User: What surface of YceD, the large ribosomal RNA subunit accumulation protein from Salinisphaera, does this 74-residue minibinder cover?

Target: MSSGQQLTRQIDYRRRALDKANLGGHLTLSALPRTKEVVVADSGVPVKVSLQLDEDVQRRVVLTGRVQTTLMLACQLCLQPTEETMDVGVAGIVVASDEAAAAVPREWEPILTDGDMLDVHALIDDELLLALPMTVQCDRPECRAAYDTEQQAPEETPAEKKPNPFAALKSLKSDDDASR

Starting binder: QKKFKKFLKKLFKELKEILKGAKNLSRRHARYVKKLLKVLSKPKRYDKKRIILFKKKHEILMKRFKRFRKRRKQ

Here is the predicted structure of the unmutated complex.
Amino acid sequence: MSSGQQLTRQIDYRRRALDKANLGGHLTLSALPRTKEVVVADSGVPVKVSLQLDEDVQRRVVLTGRVQTTLMLACQLCLQPTEETMDVGVAGIVVASDEAAAAVPREWEPILTDGDMLDVHALIDDELLLALPMTVQCDRPECRAAYDTEQQAPEETPAEKKPNPFAALKSLKSDDDASR
Amino acid sequence: QKKFKKFLKKLFKELKEILKGAKNLSRRHARYVKKLLKVLSKPKRYDKKRIILFKKKHEILMKRFKRFRKRRKQ
Repeated sequence: MSSGQQLTRQIDYRRRALDKANLGGHLTLSALPRTKEVVVADSGVPVKVSLQLDEDVQRRVVLTGRVQTTLMLACQLCLQPTEETMDVGVAGIVVASDEAAAAVPREWEPILTDGDMLDVHALIDDELLLALPMTVQCDRPECRAAYDTEQQAPEETPAEKKPNPFAALKSLKSDDDASR
Repeated sequence: QKKFKKFLKKLFKELKEILKGAKNLSRRHARYVKKLLKVLSKPKRYDKKRIILFKKKHEILMKRFKRFRKRRKQ
């Protein structure tokens, strides 16, 4: 049932905080263009979002939430797509100015917005991008076997002491380090 | 590409500057910046998507770092 609701992009965060709102929904990668740009394929798993808005004792808007999905990233070794399960907590105080952000307690992250509406899609996009690991490694046996062989380098087959295509590619990549 | 190598050099310098400031700010930012610096110090095995991810993380962190510094001064 919850899978049929797409999370609204813009919310009136002050009103939702007064109502102690719980917001839930799903997004596709098309709603998260910066995250979409860095994944290598669409996993088909929707981005499940739950958010809670409330006020603290000083009437600042506190946003908490959870973002769950599976993203496809390139394995750092073999470059083949690999699944990365994301379960990301979101927490912060929504503010509309740099001055208000400066007053946010240090234990909270200011979530800066322009005016009365919060762009939830951009917020989730940011949080997923920050949570994404820079390096991932798949569990494929063929990837692991190739990696173990490379770690034991310079070992190629004994019959291939001359540069092979694999060794030449390594040399070519090193030569591309020329600065001009 | 040569343009990309210039970007990586600039990124490396900016991350080191953030790390100096992050020593005074938070362990979370320092840890994240250290992870990015470690990845940048490795041999060139960065695909296009990973390069874009570097850029996007850096933009978000730099924006937050500048905002965090304003809180310290005020």

Advisor: It covers a hydrophobic patch formed by the target's Val38, Leu129, Leu130, Leu132 and Met134, bordered by acidic Glu37, Glu109, Asp126 and Glu127. The binder's third helix lies across it, assisted by the second. All structures and binding changes here are computed predictions, not experimental observations. Each design is built on the best so far, called the reference, and compared with it.

User: Is Lys5Asn+Lys49Tyr harmful or helpful to the complex?

Advisor: Neither; it is predicted to be roughly neutral, so the reference stays. Binder position 5, in helix 1, makes no lasting contact either way. In helix 3, Lys49 hydrogen-bonds to the backbone of target Glu37, whereas tyrosine, in a shifted pose, bonds to that of Pro133 and reaches Leu73, Gln76 and Val136. The new contacts may simply offset the old.

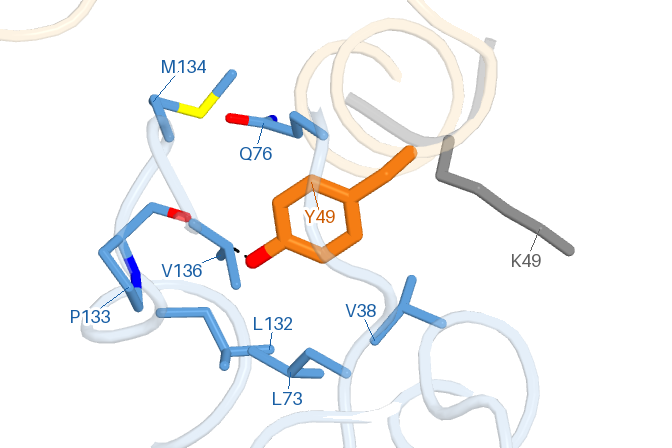
Lys49Tyr near target Val38, Gln76 and Pro133, with the old side chain gray, the new one orange and target residues blue. Throughout, dashed lines are the polar contacts of just the one model drawn; the text goes by what most predictions agree on, which may be fewer bonds.

User: Does Val39Ala+Arg71Tyr compromise recognition of the target?

Advisor: No, predicted recognition improves, and this becomes the reference. Binder position 39, in helix 2, still touches target Met134. Late in helix 3, Tyr71 gives up a hydrogen bond to the target's Val104 backbone but lies against Asp98 and Glu99 as well as Ala102. The pose shifts, and binder Arg67 gains a salt bridge to target Asp98. Either mutation could be responsible.

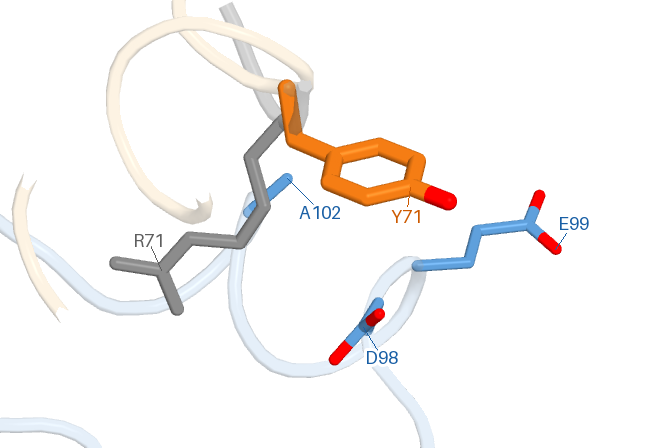
Arg71Tyr beside target Asp98, Glu99 and Ala102.

User: Summarise the binding consequence of Lys49Met+Lys57Glu+Ile60Leu+Arg64Gln.

Advisor: Greatly reduced binding is predicted, with no reliable pose to inspect. In the reference, binder Lys57 hydrogen-bonds to the backbone of target Leu129, Leu130 and Leu132, while binder Arg64 pairs with target Glu109, Asp126 and Glu127. Glutamate cannot donate those hydrogen bonds, and stripping positive charge from helix 3 probably suits this acidic surface poorly.

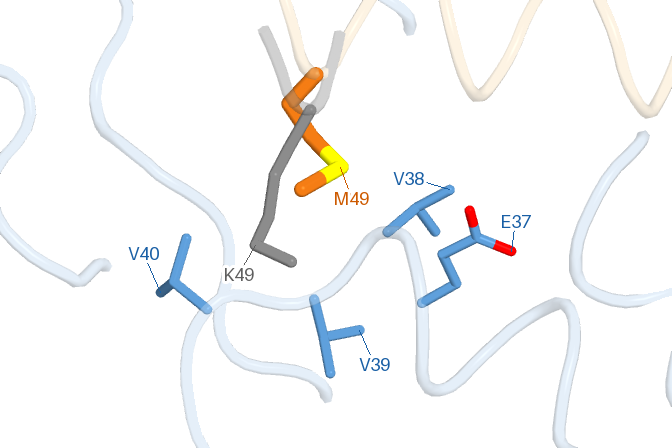
Lys49Met laid onto the reference pose, near target Glu37, Val38, Val39 and Val40.

User: Would you expect Phe12Thr+Lys57Asn+Ile60Asn+Tyr71Ser to help the binder engage?

Advisor: No, it should hinder engagement severely, and the binder again cannot be placed with confidence. Small polar residues replace Lys57 and side chains that lie against the target: Phe12 of helix 1 against Phe166, Ile60 against Leu129 and Leu130, and Tyr71 against Ala102. Lost hydrophobic burial is a plausible cause, though no mutation is isolated.

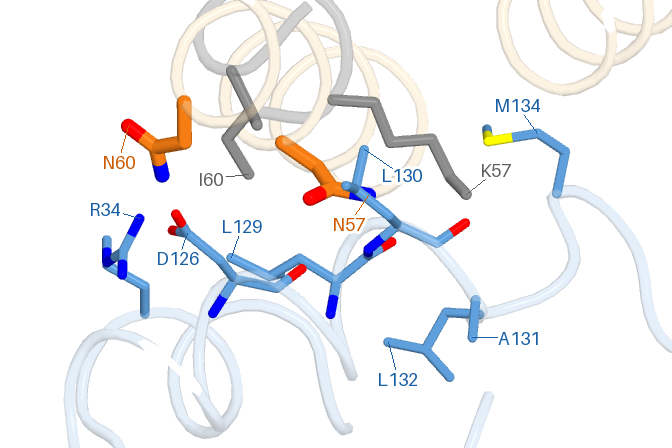
Lys57Asn+Ile60Asn laid onto the reference pose, near target Leu129, Leu130 and Leu132.

User: Is Lys23Arg+Lys57Arg+Leu61Ala+Arg67Leu worth pursuing for binding?

Advisor: No, it is predicted to bind far worse. The pose shifts, and target Leu130 loses both its contact with binder position 61 and its backbone bond from position 57. Binder Leu67 cannot keep the salt bridge to target Asp98, while position 23 has little contact to lose. Several losses may add up.

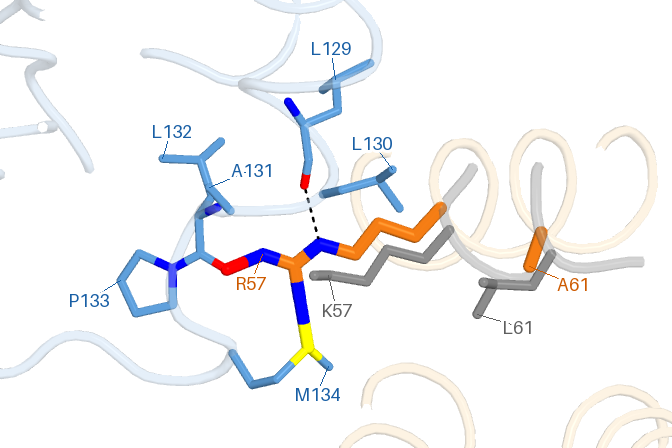
Lys57Arg+Leu61Ala beside target Leu129, Leu130, Leu132 and Met134.

User: How does Arg27Phe+Arg67Ser fare against the reference?

Advisor: About equally in the predictions, so it is not adopted. In helix 2, binder Arg27 only grazes target Arg106, whereas phenylalanine rests against Arg106 and Glu107, with a hydrogen bond between the backbones. Binder Ser67 trades the salt bridge with target Asp98 for a hydrogen bond and leaves Leu112. A gain and a loss may cancel.

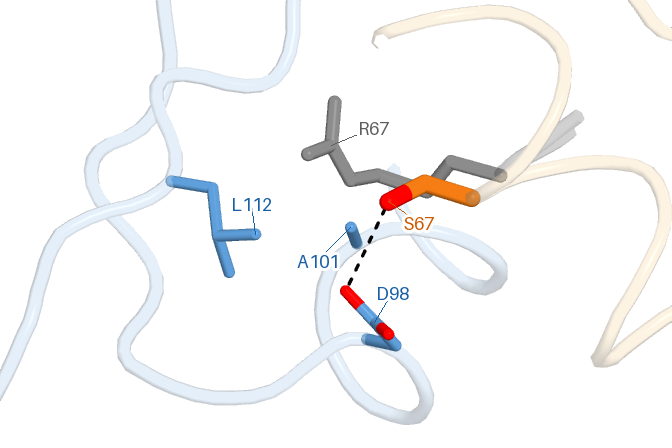
Arg67Ser beside target Asp98, Ala101 and Leu112.

User: Is Arg27Phe+Arg50Thr+Ile52Leu+Phe68Leu harmful or helpful?

Advisor: Helpful, by prediction, and all four mutations enter the reference. Binder Phe27 again settles against target Arg106 and Glu107. In helix 3, Thr50 loses arginine's bond to the target's Met134 backbone, Leu52 keeps isoleucine's contacts with target Glu37 and Val38, and position 68 moves from target Pro110 to Ala101 and Ala102. In the shifted pose, binder Arg72 also bonds to the Ala102 backbone. A better fit along this stretch of the target may explain the gain, but no single mutation can take the credit.

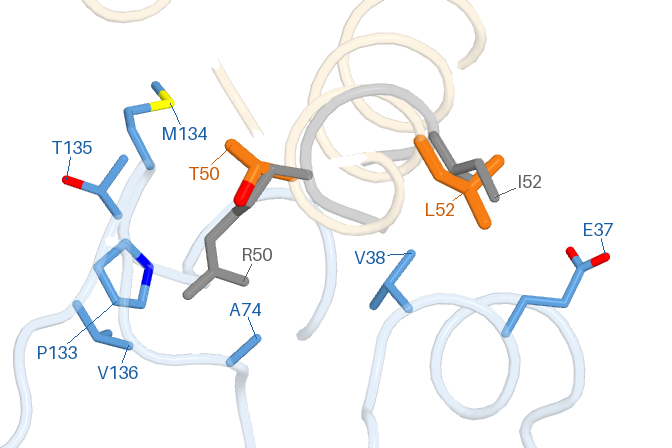
Arg50Thr+Ile52Leu near target Glu37, Val38, Met134 and Thr135.

User: Does Arg28Asp+Phe54Tyr compromise recognition?

Advisor: Yes, predicted recognition suffers badly. Binder Arg28, in helix 2, forms a salt bridge with target Glu127; aspartate loses it and brings negative charge toward an acidic region. Binder Tyr54 keeps phenylalanine's contact with target Met134 and adds a bond to its backbone, so the charge reversal seems the likelier cause.

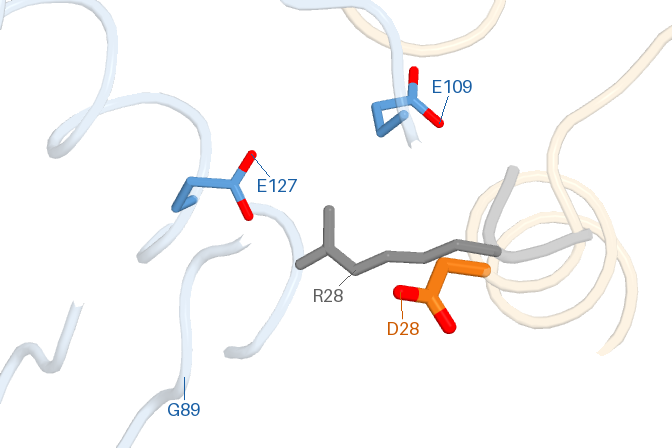
Arg28Asp near target Gly89, Glu109 and Glu127.

User: Summarise what Arg28Lys+Lys56Tyr does to binding.

Advisor: Predicted binding is essentially unaltered, and the reference stays. Binder Lys28 preserves the salt bridge to target Glu127, suggesting that either positive residue serves. In helix 3, Tyr56 replaces the salt bridge to target Glu37 with a hydrogen bond and adds contact with Arg34 and Val38, which may compensate.

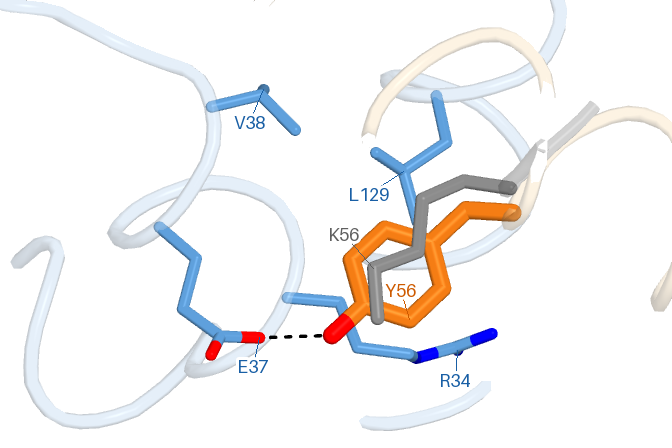
Lys56Tyr among target Arg34, Glu37, Val38 and Leu129.

User: Would you expect Lys49Arg+Phe54Glu to help engagement?

Advisor: No, it is expected to hinder engagement greatly. Binder Arg49 loses lysine's bonds to the backbone of target Glu37 and Val39. Binder Glu54 still meets target Met134, but a carboxylate is probably a poor partner for that nonpolar side chain. The pose shifts, and binder Ala22 and Leu25 lose their backbone bonds to target Arg106.

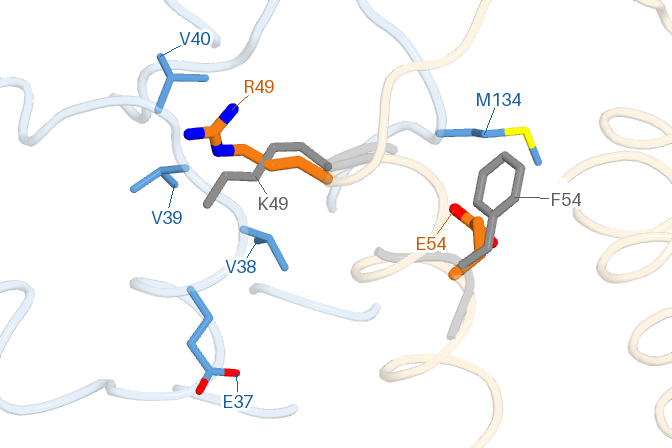
Lys49Arg+Phe54Glu near target Glu37, Val38, Val40 and Met134.

User: Is Ile60Leu+Leu61Pro worth pursuing?

Advisor: No, its modelled binding is much worse. In a shifted pose, binder Leu60 exchanges target Leu129 for Arg34, and Pro61 loses leucine's contact with target Leu130. Proline lacks a backbone amide hydrogen and may distort helix 3, consistent with binder Lys57 also losing its bond to that leucine.

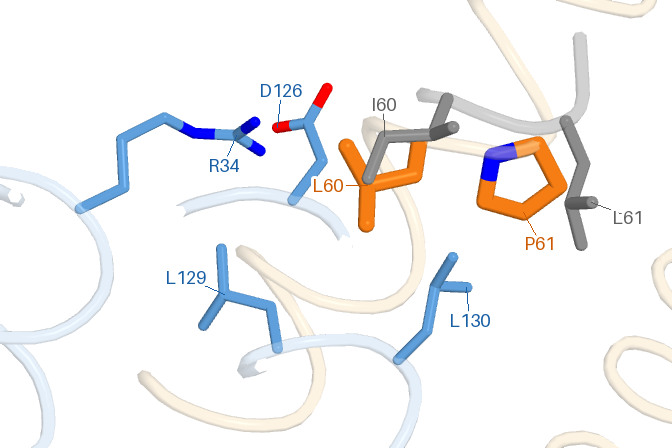
Ile60Leu+Leu61Pro beside target Arg34, Asp126, Leu129 and Leu130.

User: Briefly, how does Phe27Leu+Lys56Thr fare?

Advisor: It is predicted to fare worse. Binder Leu27 keeps phenylalanine's contacts with target Arg106 and Glu107. Binder Thr56 still touches target Leu129 but no longer reaches Glu37, as both lysine and tyrosine do. That may be the cost, despite a new salt bridge from binder Glu59 to target Arg34.

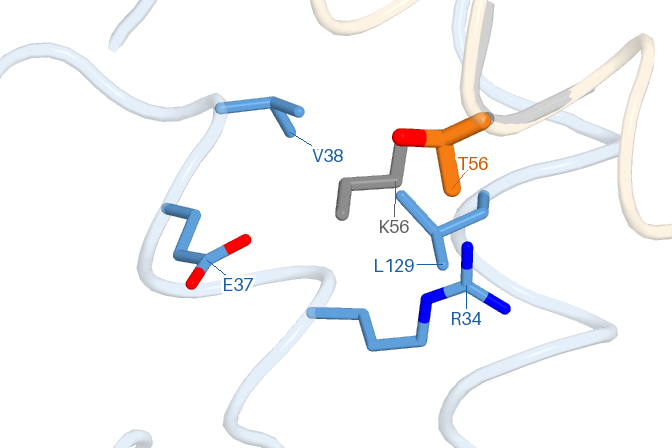
Lys56Thr near target Arg34, Glu37, Val38 and Leu129.

User: Does Ile60Arg+Tyr71Leu harm or help the complex?

Advisor: It is predicted to do great harm. Binder Ile60 covers target Leu129 and Leu130, whereas arginine leaves them and sits near target Arg34, where like charges probably repel. Binder Leu71 also loses target Glu99, and binder Arg64 its salt bridge to target Glu127.

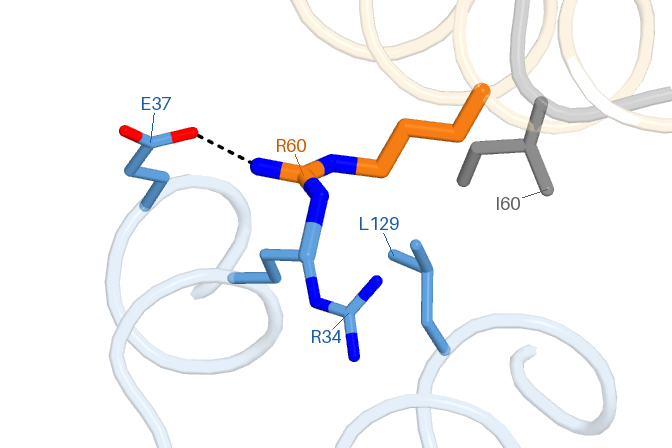
Ile60Arg beside target Arg34, Glu37 and Leu129.

User: Does Lys2Glu+Lys23Leu+Tyr32His+Arg67Tyr compromise recognition?

Advisor: Yes, severely, according to the predictions. Binder positions 2 and 23, in helix 1, have little or no contact either way, and His32 in helix 2 stays against target Leu130. Binder Tyr67 gains target Ala101 and Pro110 but forfeits the Asp98 salt bridge. These contacts hardly explain so large a drop; the lower overall positive charge may contribute.

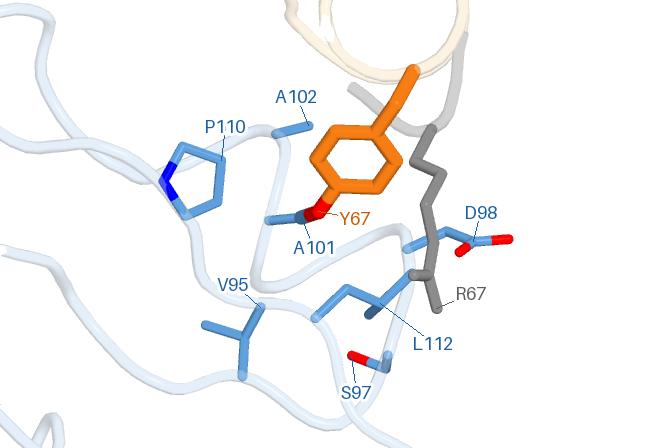
Arg67Tyr near target Asp98, Ala101, Pro110 and Leu112.

User: What is the binding consequence of Leu36Trp+Arg64Lys?

Advisor: Computed binding is about the same, so the reference stays. In helix 2, the larger Trp36 reaches target Leu130 as well as Met134. Binder Lys64 keeps the salt bridge to target Glu109 but loses those to Asp126 and Glu127. Either these are dispensable or the new contacts make up for them.

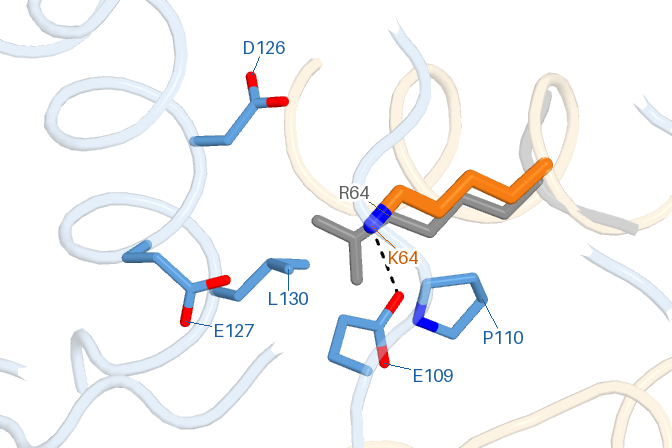
Arg64Lys near target Glu109, Asp126 and Glu127.

User: Would you expect Ile60Val+Arg64His to help the binder engage?

Advisor: No, predicted engagement seems unaffected, and neither mutation is kept. Binder Val60 loses target Leu129 but retains Asp126 and Leu130. Binder His64 gives up arginine's salt bridges and touches target Leu112. New bridges from binder Arg28 and Lys63 to target Glu109 and Asp126, respectively, may fill in.

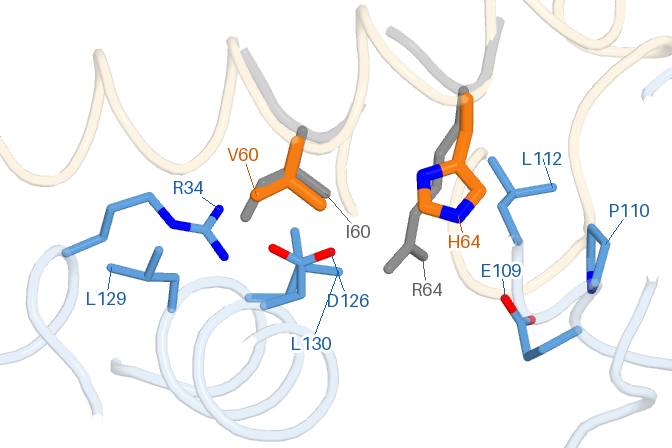
Ile60Val+Arg64His near target Glu109, Leu112, Asp126 and Leu130.

User: Which design is best overall?

Advisor: The one carrying Arg27Phe+Val39Ala+Arg50Thr+Ile52Leu+Phe68Leu+Arg71Tyr. It is predicted to bind far better than the start, with a confidently modelled interface.

Final binder: QKKFKKFLKKLFKELKEILKGAKNLSFRHARYVKKLLKALSKPKRYDKKTILLFKKKHEILMKRFKRLRKYRKQ

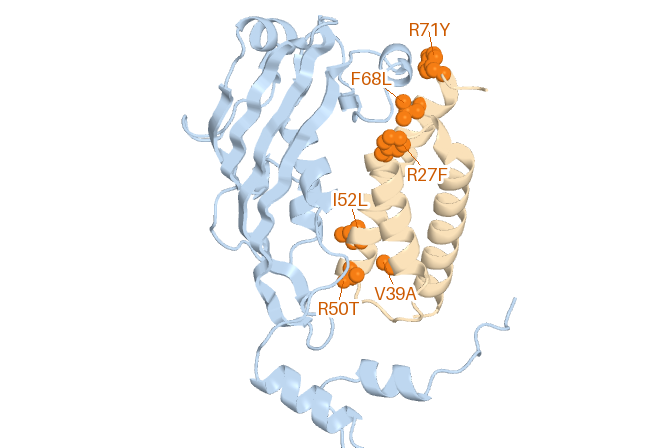
The final complex, with the target pale blue, the binder pale orange and side chains that differ from the start as orange spheres.

User: What does this target want from a binder?

Advisor: The predictions favor a hydrophobic core flanked by positive charge, though the mutations come in groups, so each position's role is inferred. Binder Leu53, Phe54, Ile60 and Leu61 cover the target's Val38, Leu129, Leu130, Leu132 and Met134, while binder Lys57 bonds to the backbone there. Position 60 appears to suit isoleucine or valine, and every design replacing Lys57 fares far worse.

Around that core, they favor a positive residue at binder position 28 for target Glu127, a long hydrogen-bonding side chain at 56 for Glu37, and arginine or perhaps serine at 67 for Asp98. Binder Phe27, Leu68 and Tyr71 accompany the gains and rest against the target between Asp98 and Glu107, while positions 36 and 64 tolerate some change.

On the binder, the predictions argue against acidic residues at 28, 54 or 57, polar or charged residues at 60, alanine or proline at 61, and any broad loss of positive charge.